Sequence changes in a nanobody against TusB

The starting design is a nanobody modelled against TusB, a sulfurtransferase complex subunit from a Pseudomonadales bacterium. Its CDR1, CDR2 and part of its framework gather around a target loop, while CDR3 reaches along the adjoining strand to a helix. Every structure and effect described here comes from computation, and none from a binding experiment.

Target sequence: MSTLHIINKQLPAQGLSACLRVMRPGDAILLIEDGVYLCATEPIAALPDTVHCHVLQEDLQARGLALPVAADNCQMVNYTGFVTLVCSHSRSLGWC

Starting nanobody: DVQLVESGGGVVQPGGSLRLSCVASGYDFSSMRMGWYRQAPGKEREKVAHIGTDGKTYYADSAKGRFTISRDESKNTVYLQMNSLRPEDTAAYYCRAEPPDAIEPYWGQGTLVTVSS

Computed backbone of the complex, before any changes:
């Protein structure tokens, strides 16, 4: 069983740490809506190398943001990639 | 599917230069973040350089000042210009592509770079 952890708001550092503590092998993080600010203005360079992080391209674009090229622990996905990501996990858990 | 074909590897003396090329196909090249990674024998694959869709670049500390990543949209090609090569740069070099319609990056087969006297 794998969980997609969806973050749709800017979280304080303690909130992101809580998400990381409950993640299991095969889990992923998806940043959407205002959650995209977590990687766009201050890259999430502190994420462990074992954490797969994705960010919705459309939500970055809607906010005039770009994924920093240095944020190699996050990959950008469009709506097609978003659907694939959701379908590849057993459940989703929101961190709003 | 994205297909990546690297070329330009070879044997060179310390202080020498090489230019690696990676031709991408199977997806809109301008929409992909591209990068170069390398793996030396017995070591994990490590980042060398990335180039974004907007042309901004990032370099690992080991590459900064010596290597230059660039992209040519007309040829669907990403390059890595490697100058002032050192024996510790000896590795297989891999092209990486990140199309946004997929959740995993794509990798090339690699091109071998050997720096020895």
């Amino acid at each position: 069983m794998s969980t997609l952890h969806i973050i749709n708001k800017q979280l304080p550092a303690q909130g992101l740490s809580a998400c990381l503590r409950v993640m299991r092998p095969g889990d992923a993080i998806l940043l959407i809506e205002d959650g995209v600010y977590l990687c766009a203005t201050e890259p999430i360079a502190a994420l462990p190398d074992t954490v797969h992080c994705h960010v919705l391209q459309e939500d970055l674009q809607a906010r005039g943001l770009a994924l920093p090229v240095a944020a190699d622990n996050c990959q950008m996905v469009n709506y097609t990639g978003f659907v694939t990501l959701v379908c590849s996990h057993s459940r989703s858990l929101g961190w709003c | 599917d994205v297909q990546l074909v690297e070329s330009g590897g070879g044997v060179v003396q310390p202080g020498g230069s090489l230019r690696l090329s990676c031709v991408a196909s199977g997806y809109d090249f301008s929409s992909m973040r591209m990068g170069w990674y390398r793996q030396a024998p017995g070591k994990e694959r490590e980042k060398v350089a990335h180039i974004g869709t907007d042309g901004k670049t990032y370099y690992a500390d080991s590459a900064k000042g010596r290597f230059t990543i660039s992209r040519d949209e007309s040829k669907n090609t990403v390059y890595l210009q490697m100058n002032s090569l050192r024996p510790e740069d000896t590795a297989a070099y891999y092209c990486r592509a990140e199309p946004p319609d997929a959740i995993e990056p794509y990798w090339g087969q690699g091109t071998l770079v050997t720096v020895s006297s």

Residues are numbered sequentially along each chain, without an antibody numbering scheme. At the target loop, the nanobody's Arg33 lies against Val69 and hydrogen-bonds to the backbone of Ala71 and Cys74, while its Tyr58 covers Val69 and Ala70. The target's Asp72 meets the binder's His50 and forms a salt bridge with framework Lys47. In CDR3, Pro100 rests on the target's Val77 and Asn78, Asp101 meets Thr80, and Ile103 sits against Thr84 and Leu85, its backbone bonded to the target's His54. Each mutant is made from, and compared with, the best design so far, the incumbent.

1. P99T replaces a CDR3 proline that has no lasting contact with the target. Predicted affinity is higher, and the mutant becomes the incumbent. Thr99 only grazes the target's Gln75 and Met76, but the binder's Arg33 shifts its hydrogen bonding from the backbone of Ala71 and Cys74 to that of Leu67. Removing the proline may let the nanobody settle differently.

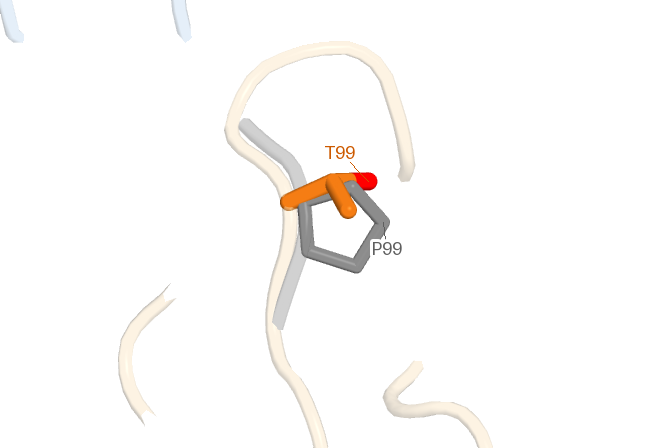
The P99T site, with no target residue near enough to draw; in the close-ups, old side chains are gray, new ones orange and target residues blue. Only one of the repeated predictions is pictured each time, with dashes for its possible hydrogen bonds; the text counts only contacts that most of the models share.

2. P105L changes a proline later in CDR3 that just brushes the target's Gln75. The modelled interface deteriorates sharply, and Pro105 stays. The mutant cannot be placed reliably on the target. With so little direct contact at stake, the proline's likely job is to shape the loop.

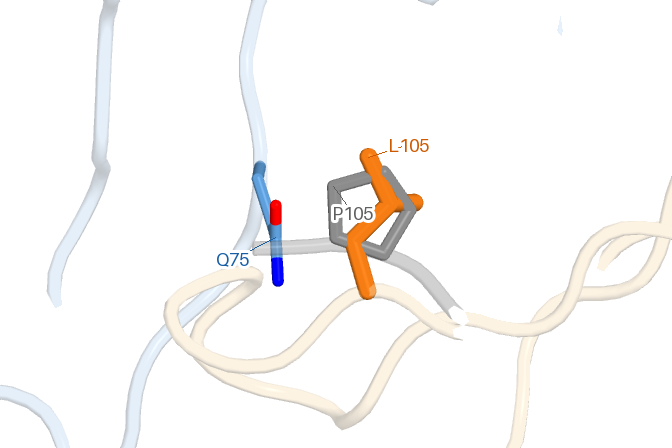
P105L overlaid on the earlier design's pose, beside the target's Gln75.

3. T99S takes a methyl group from the threonine that skims the target's Gln75 and Met76. Computed binding is essentially unchanged, so the incumbent keeps Thr99. Serine makes the same faint contacts, although the binder's Arg33 loses its bond to the Leu67 backbone. The earlier gain probably owes more to losing proline, or to having a small polar residue, than to threonine specifically.

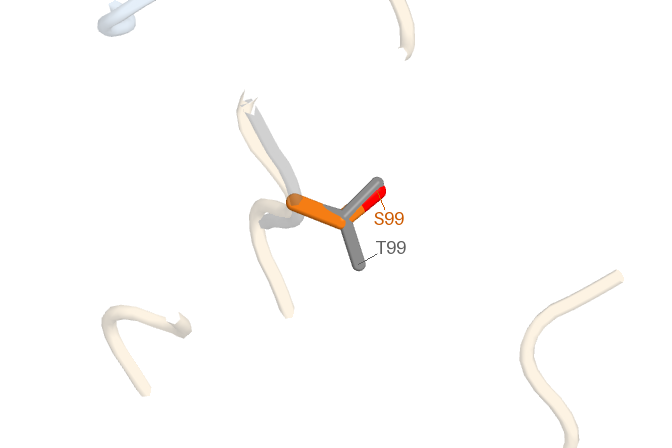
The T99S site, with no target residue within drawing range.

4. R33W puts tryptophan in place of the CDR1 arginine that leans on the target's Leu67 and bonds to its backbone. The swap is predicted to be harmful and is dropped. Trp33 reaches the target's Leu67 and Asp72 but makes no hydrogen bond. Other contacts rearrange: the binder's Lys56 and Pro100 gain Val69 and Gln57 respectively, while its Tyr58 leaves Ala70 and its Ile103 loses the bond to His54. The bulky ring seems to disturb the fit.

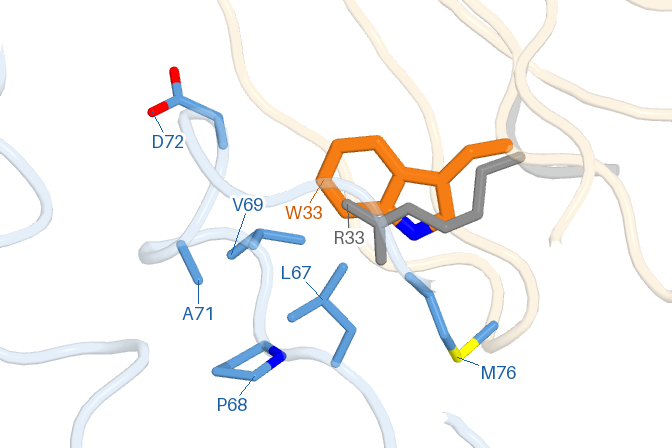
R33W among the target's Leu67, Pro68, Val69, Ala71, Asp72 and Met76.

5. P105V puts a compact, branched side chain where proline lightly meets the target's Gln75. Predicted affinity is far lower, and the incumbent stands. No dependable binding mode emerges. Valine is close to proline in size, which suggests that hydrophobic bulk cannot replace the ring's restraint on the backbone.

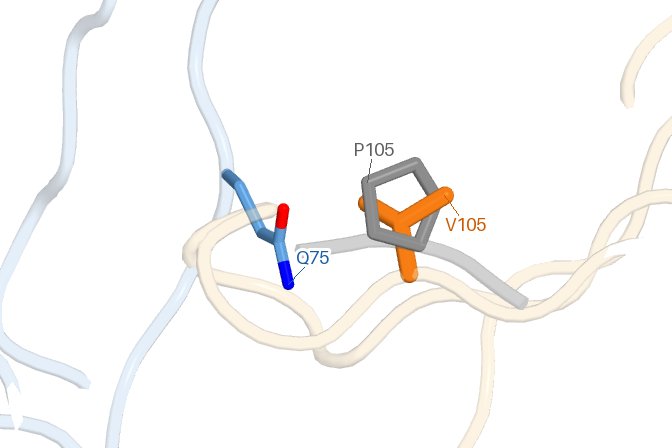
P105V superimposed on the earlier design's pose, with the target's Gln75.

6. P100K replaces the CDR3 proline that rests on the target's Val77 and Asn78 and pairs with Asn78 through a main-chain hydrogen bond. Computed binding goes down steeply, so Pro100 remains. The mutant's position is too uncertain for contacts to be read. A long, charged side chain may be hard to accommodate where the two backbones approach so closely.

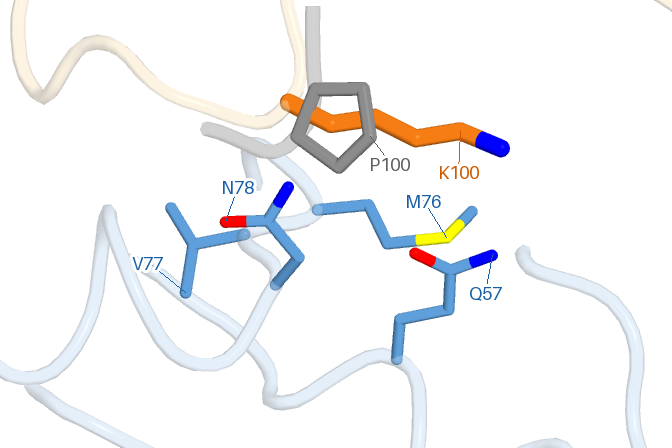
P100K with the target's Gln57, Met76, Val77 and Asn78.

7. E104T shortens and neutralizes a CDR3 glutamate at the fringe of the target's Gln75. The swap is predicted to be harmless, but brings no gain and is not kept. Threonine has the same glancing contact, so the negative charge appears to matter little.

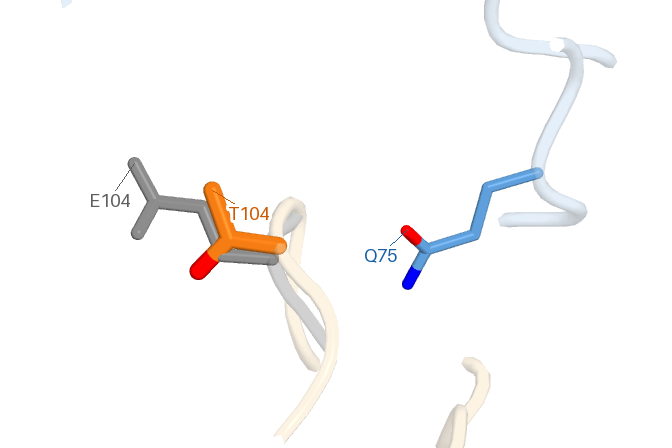
E104T next to the target's Gln75.

8. P105Q places a polar side chain at the proline that grazes the target's Gln75. This is predicted to diminish binding severely, and the incumbent is unchanged. Again the complex has no trustworthy arrangement. Since leucine, valine and glutamine fare alike, the likeliest cause is loss of the backbone geometry that proline imposes.

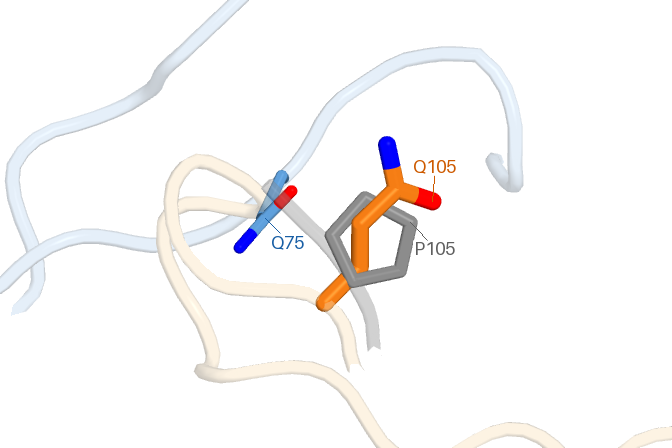
P105Q laid over the earlier design's pose, near the target's Gln75.

9. R33S cuts back the arginine that contacts the target's Leu67 and hydrogen-bonds to its main chain. Predicted affinity is lower, and Arg33 is retained. Serine makes no persistent contact with the target, presumably because it is too short to reach the loop.

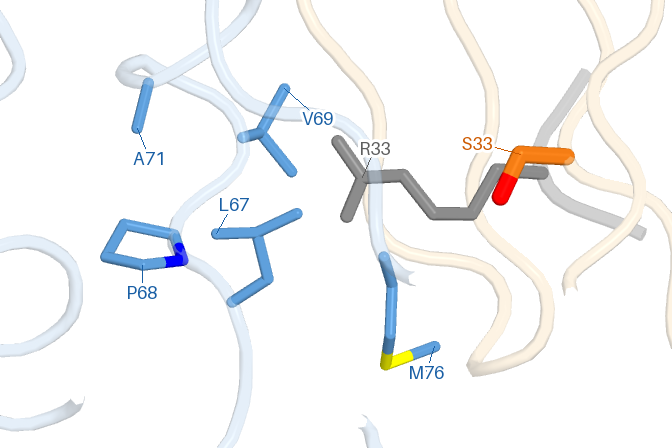
R33S facing the target's Leu67, Pro68, Val69, Ala71 and Met76.

10. K56D reverses the charge of a CDR2 lysine that only skims the target's Val69. The modelled interface improves, and this mutant, carrying Thr99 and Asp56, takes over as incumbent. Asp56 sits more closely against Val69. Valine offers no charge to pair with, so the benefit may come from a shorter side chain fitting better or from removing the positive charge.

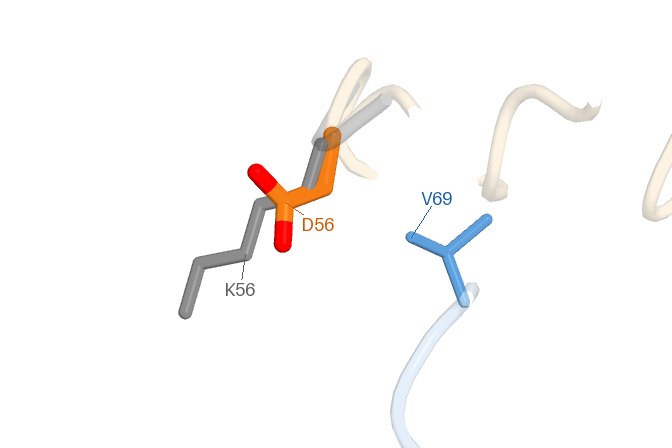
K56D beside the target's Val69.

11. P100V puts valine at the proline lying against the target's Val77 and Asn78. Computed binding holds level, and the incumbent keeps proline. Val100 preserves those contacts and the main-chain bond to Asn78, and adds Met76. Hydrogen bonds also appear from the binder's Tyr37 and Arg96 to Asp72, and from its Thr99 to Gln75, without net benefit. Set beside the lysine result, this suggests that the site needs a compact, nonpolar residue more than the ring itself.

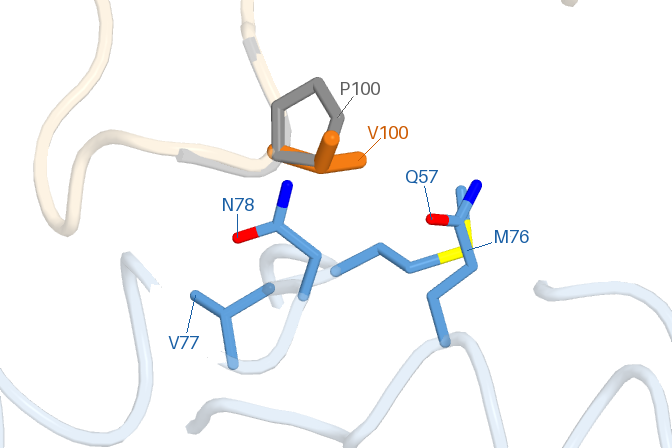
P100V with the target's Gln57, Met76, Val77 and Asn78.

12. R33S is now made in the Asp56 background, where the arginine lies on the target's Leu67 and bonds to the backbone of Leu67 and Pro68. Computed binding goes down, and the swap is discarded. Ser33 again has no stable partner. The binder's Lys47 picks up a bond to the Val69 backbone, apparently too little to make up for the arginine.

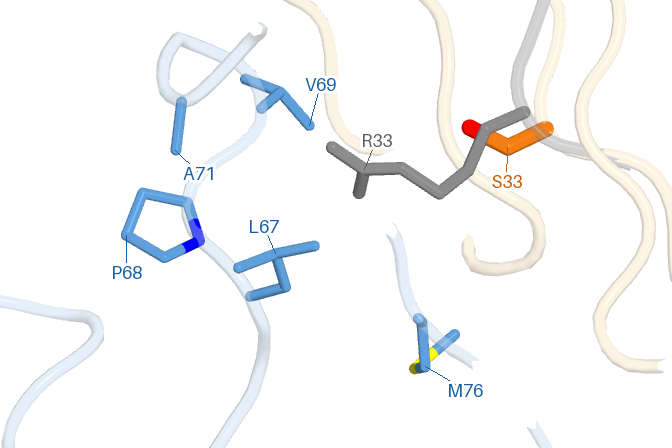
R33S with the target's Leu67, Pro68, Val69, Ala71 and Met76 nearby.

13. E104P introduces proline at the glutamate that brushes the target's Gln75. The modelled interface deteriorates, so Glu104 stays. Pro104 has no regular contact with the target, though neighbouring Ile103 gains one with Val77. Because threonine is tolerated here, the cost probably comes from proline restricting the backbone or removing its amide hydrogen.

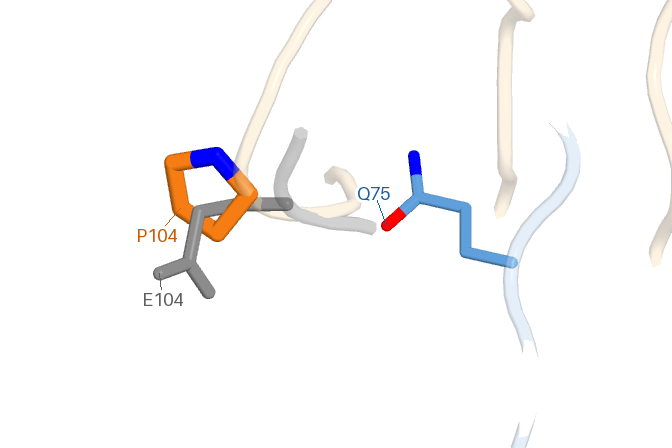
E104P alongside the target's Gln75.

14. I103D puts a carboxylate where a CDR3 isoleucine nestles against Thr84 and Leu85 of the target helix. Predicted affinity is lower, and isoleucine is kept. Asp103 touches the same residues, and its backbone makes a bond to the target's His54 that the present incumbent lacks. The likely penalty is taking water away from a charged group to set it against a largely nonpolar patch.

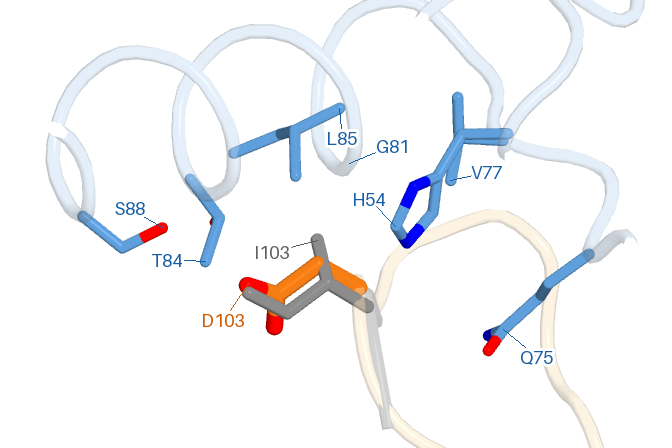
I103D amid the target's His54, Val77, Gly81, Thr84, Leu85 and Ser88.

15. H50R exchanges the CDR2 histidine beside the target's Asp72 for arginine. The swap is predicted to boost binding and joins Thr99 and Asp56 in the incumbent. Arg50 stays against Asp72 and also hydrogen-bonds to the Val69 backbone. Around it, the binder's Tyr37 bonds to Asp72, its Lys47 bonds to the Ala70 backbone, and its Arg33 reaches Met76. A long, positive donor plausibly suits a loop offering an acid and backbone carbonyls.

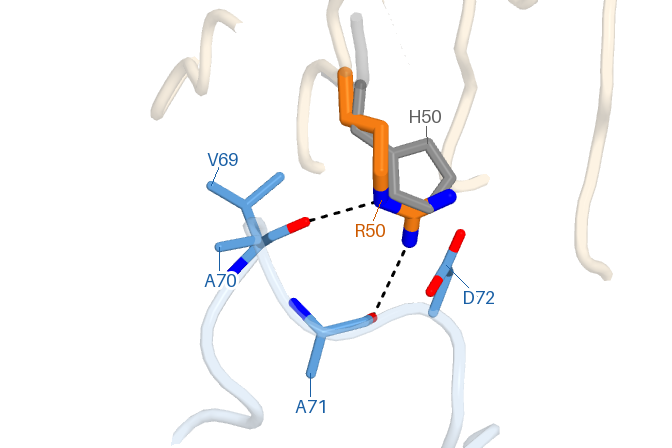
H50R against the target's Val69, Ala70, Ala71 and Asp72.

16. D56N turns the aspartate lying against the target's Val69 into its neutral amide. Predicted affinity is about the same, and Asp56 is carried on. Asn56 touches Val69 only lightly. Neither the negative charge nor the closer contact seems essential, which points to removal of lysine as the source of the earlier gain.

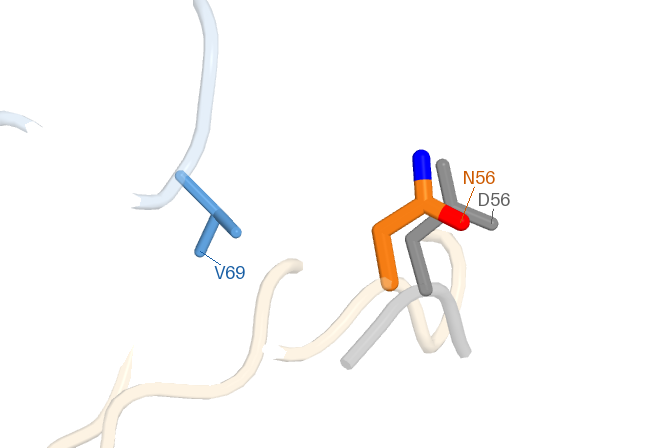
D56N near the target's Val69.

17. Y58Q replaces the CDR2 tyrosine spread over the target's Val69 and Ala70. This is predicted to be harmful, and the incumbent holds. Gln58 retains only Ala70. Although the binder's Asp56 gains a bond to the Val69 backbone, the contacts that its Arg33, Tyr37 and Lys47 acquired with Arg50 disappear. The broad ring may steady the target loop for its neighbours.

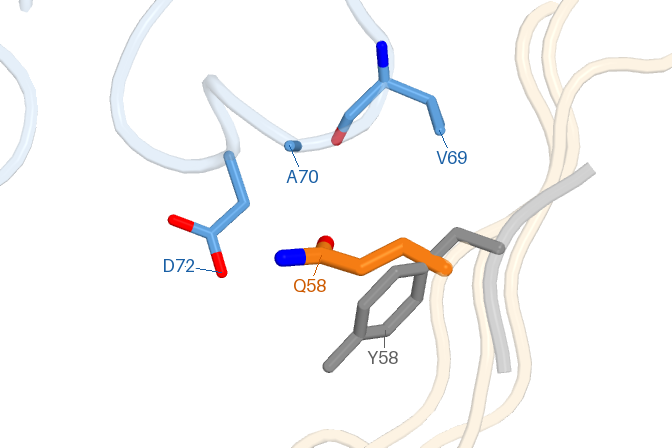
Y58Q with the target's Val69, Ala70 and Asp72.

18. I51L moves the branch point of a CDR2 side chain in marginal contact with the target's Val69. Computed binding scarcely moves, and Ile51 remains. Leucine is equally peripheral, so the target probably senses little difference between the isomers.

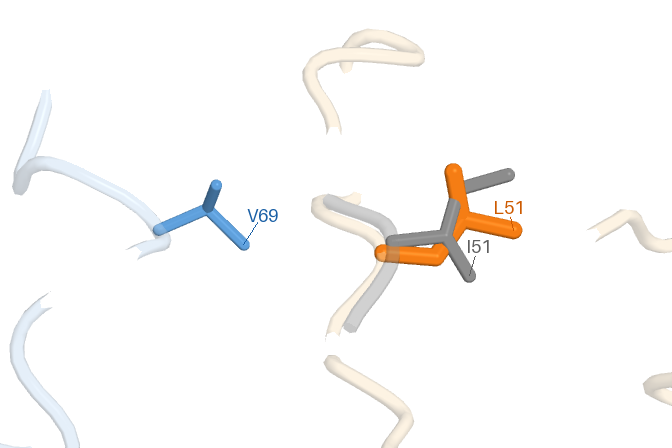
I51L close to the target's Val69.

The best design overall is mutant 15, which combines P99T, K56D and H50R. Its predicted affinity is far higher than that of the starting nanobody, and its interface is modelled with confidence.

Final nanobody: DVQLVESGGGVVQPGGSLRLSCVASGYDFSSMRMGWYRQAPGKEREKVARIGTDGDTYYADSAKGRFTISRDESKNTVYLQMNSLRPEDTAAYYCRAETPDAIEPYWGQGTLVTVSS

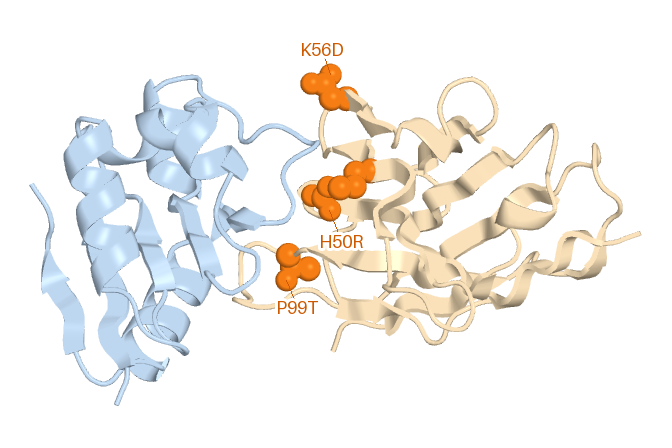
The whole final complex, with the target pale blue, the binder pale orange and side chains that differ from the start as orange spheres.

Along the target loop from Leu67 to Asp72, the predictions favor long, positive hydrogen-bond donors. The binder's Arg33 and Arg50 reach the loop's backbone, while its Lys47 and Tyr37 engage the Asp72 side chain. They also favor tyrosine at binder position 58 to cover the target's Val69 and Ala70, and a short aspartate or asparagine over lysine at 56.

Along the target's strand and helix, the predictions favor a CDR3 with threonine or serine at 99, compact proline or valine at 100 for the backbone pairing with the target's Asn78, and hydrophobic isoleucine at 103 against Thr84 and Leu85. Proline at 105 is strongly preferred despite its slight contact. The changes to avoid, by these predictions, are replacing that proline, having proline at 99 or 104, putting lysine at 100 or aspartate at 103, and giving up the binder's Arg33 or Tyr58.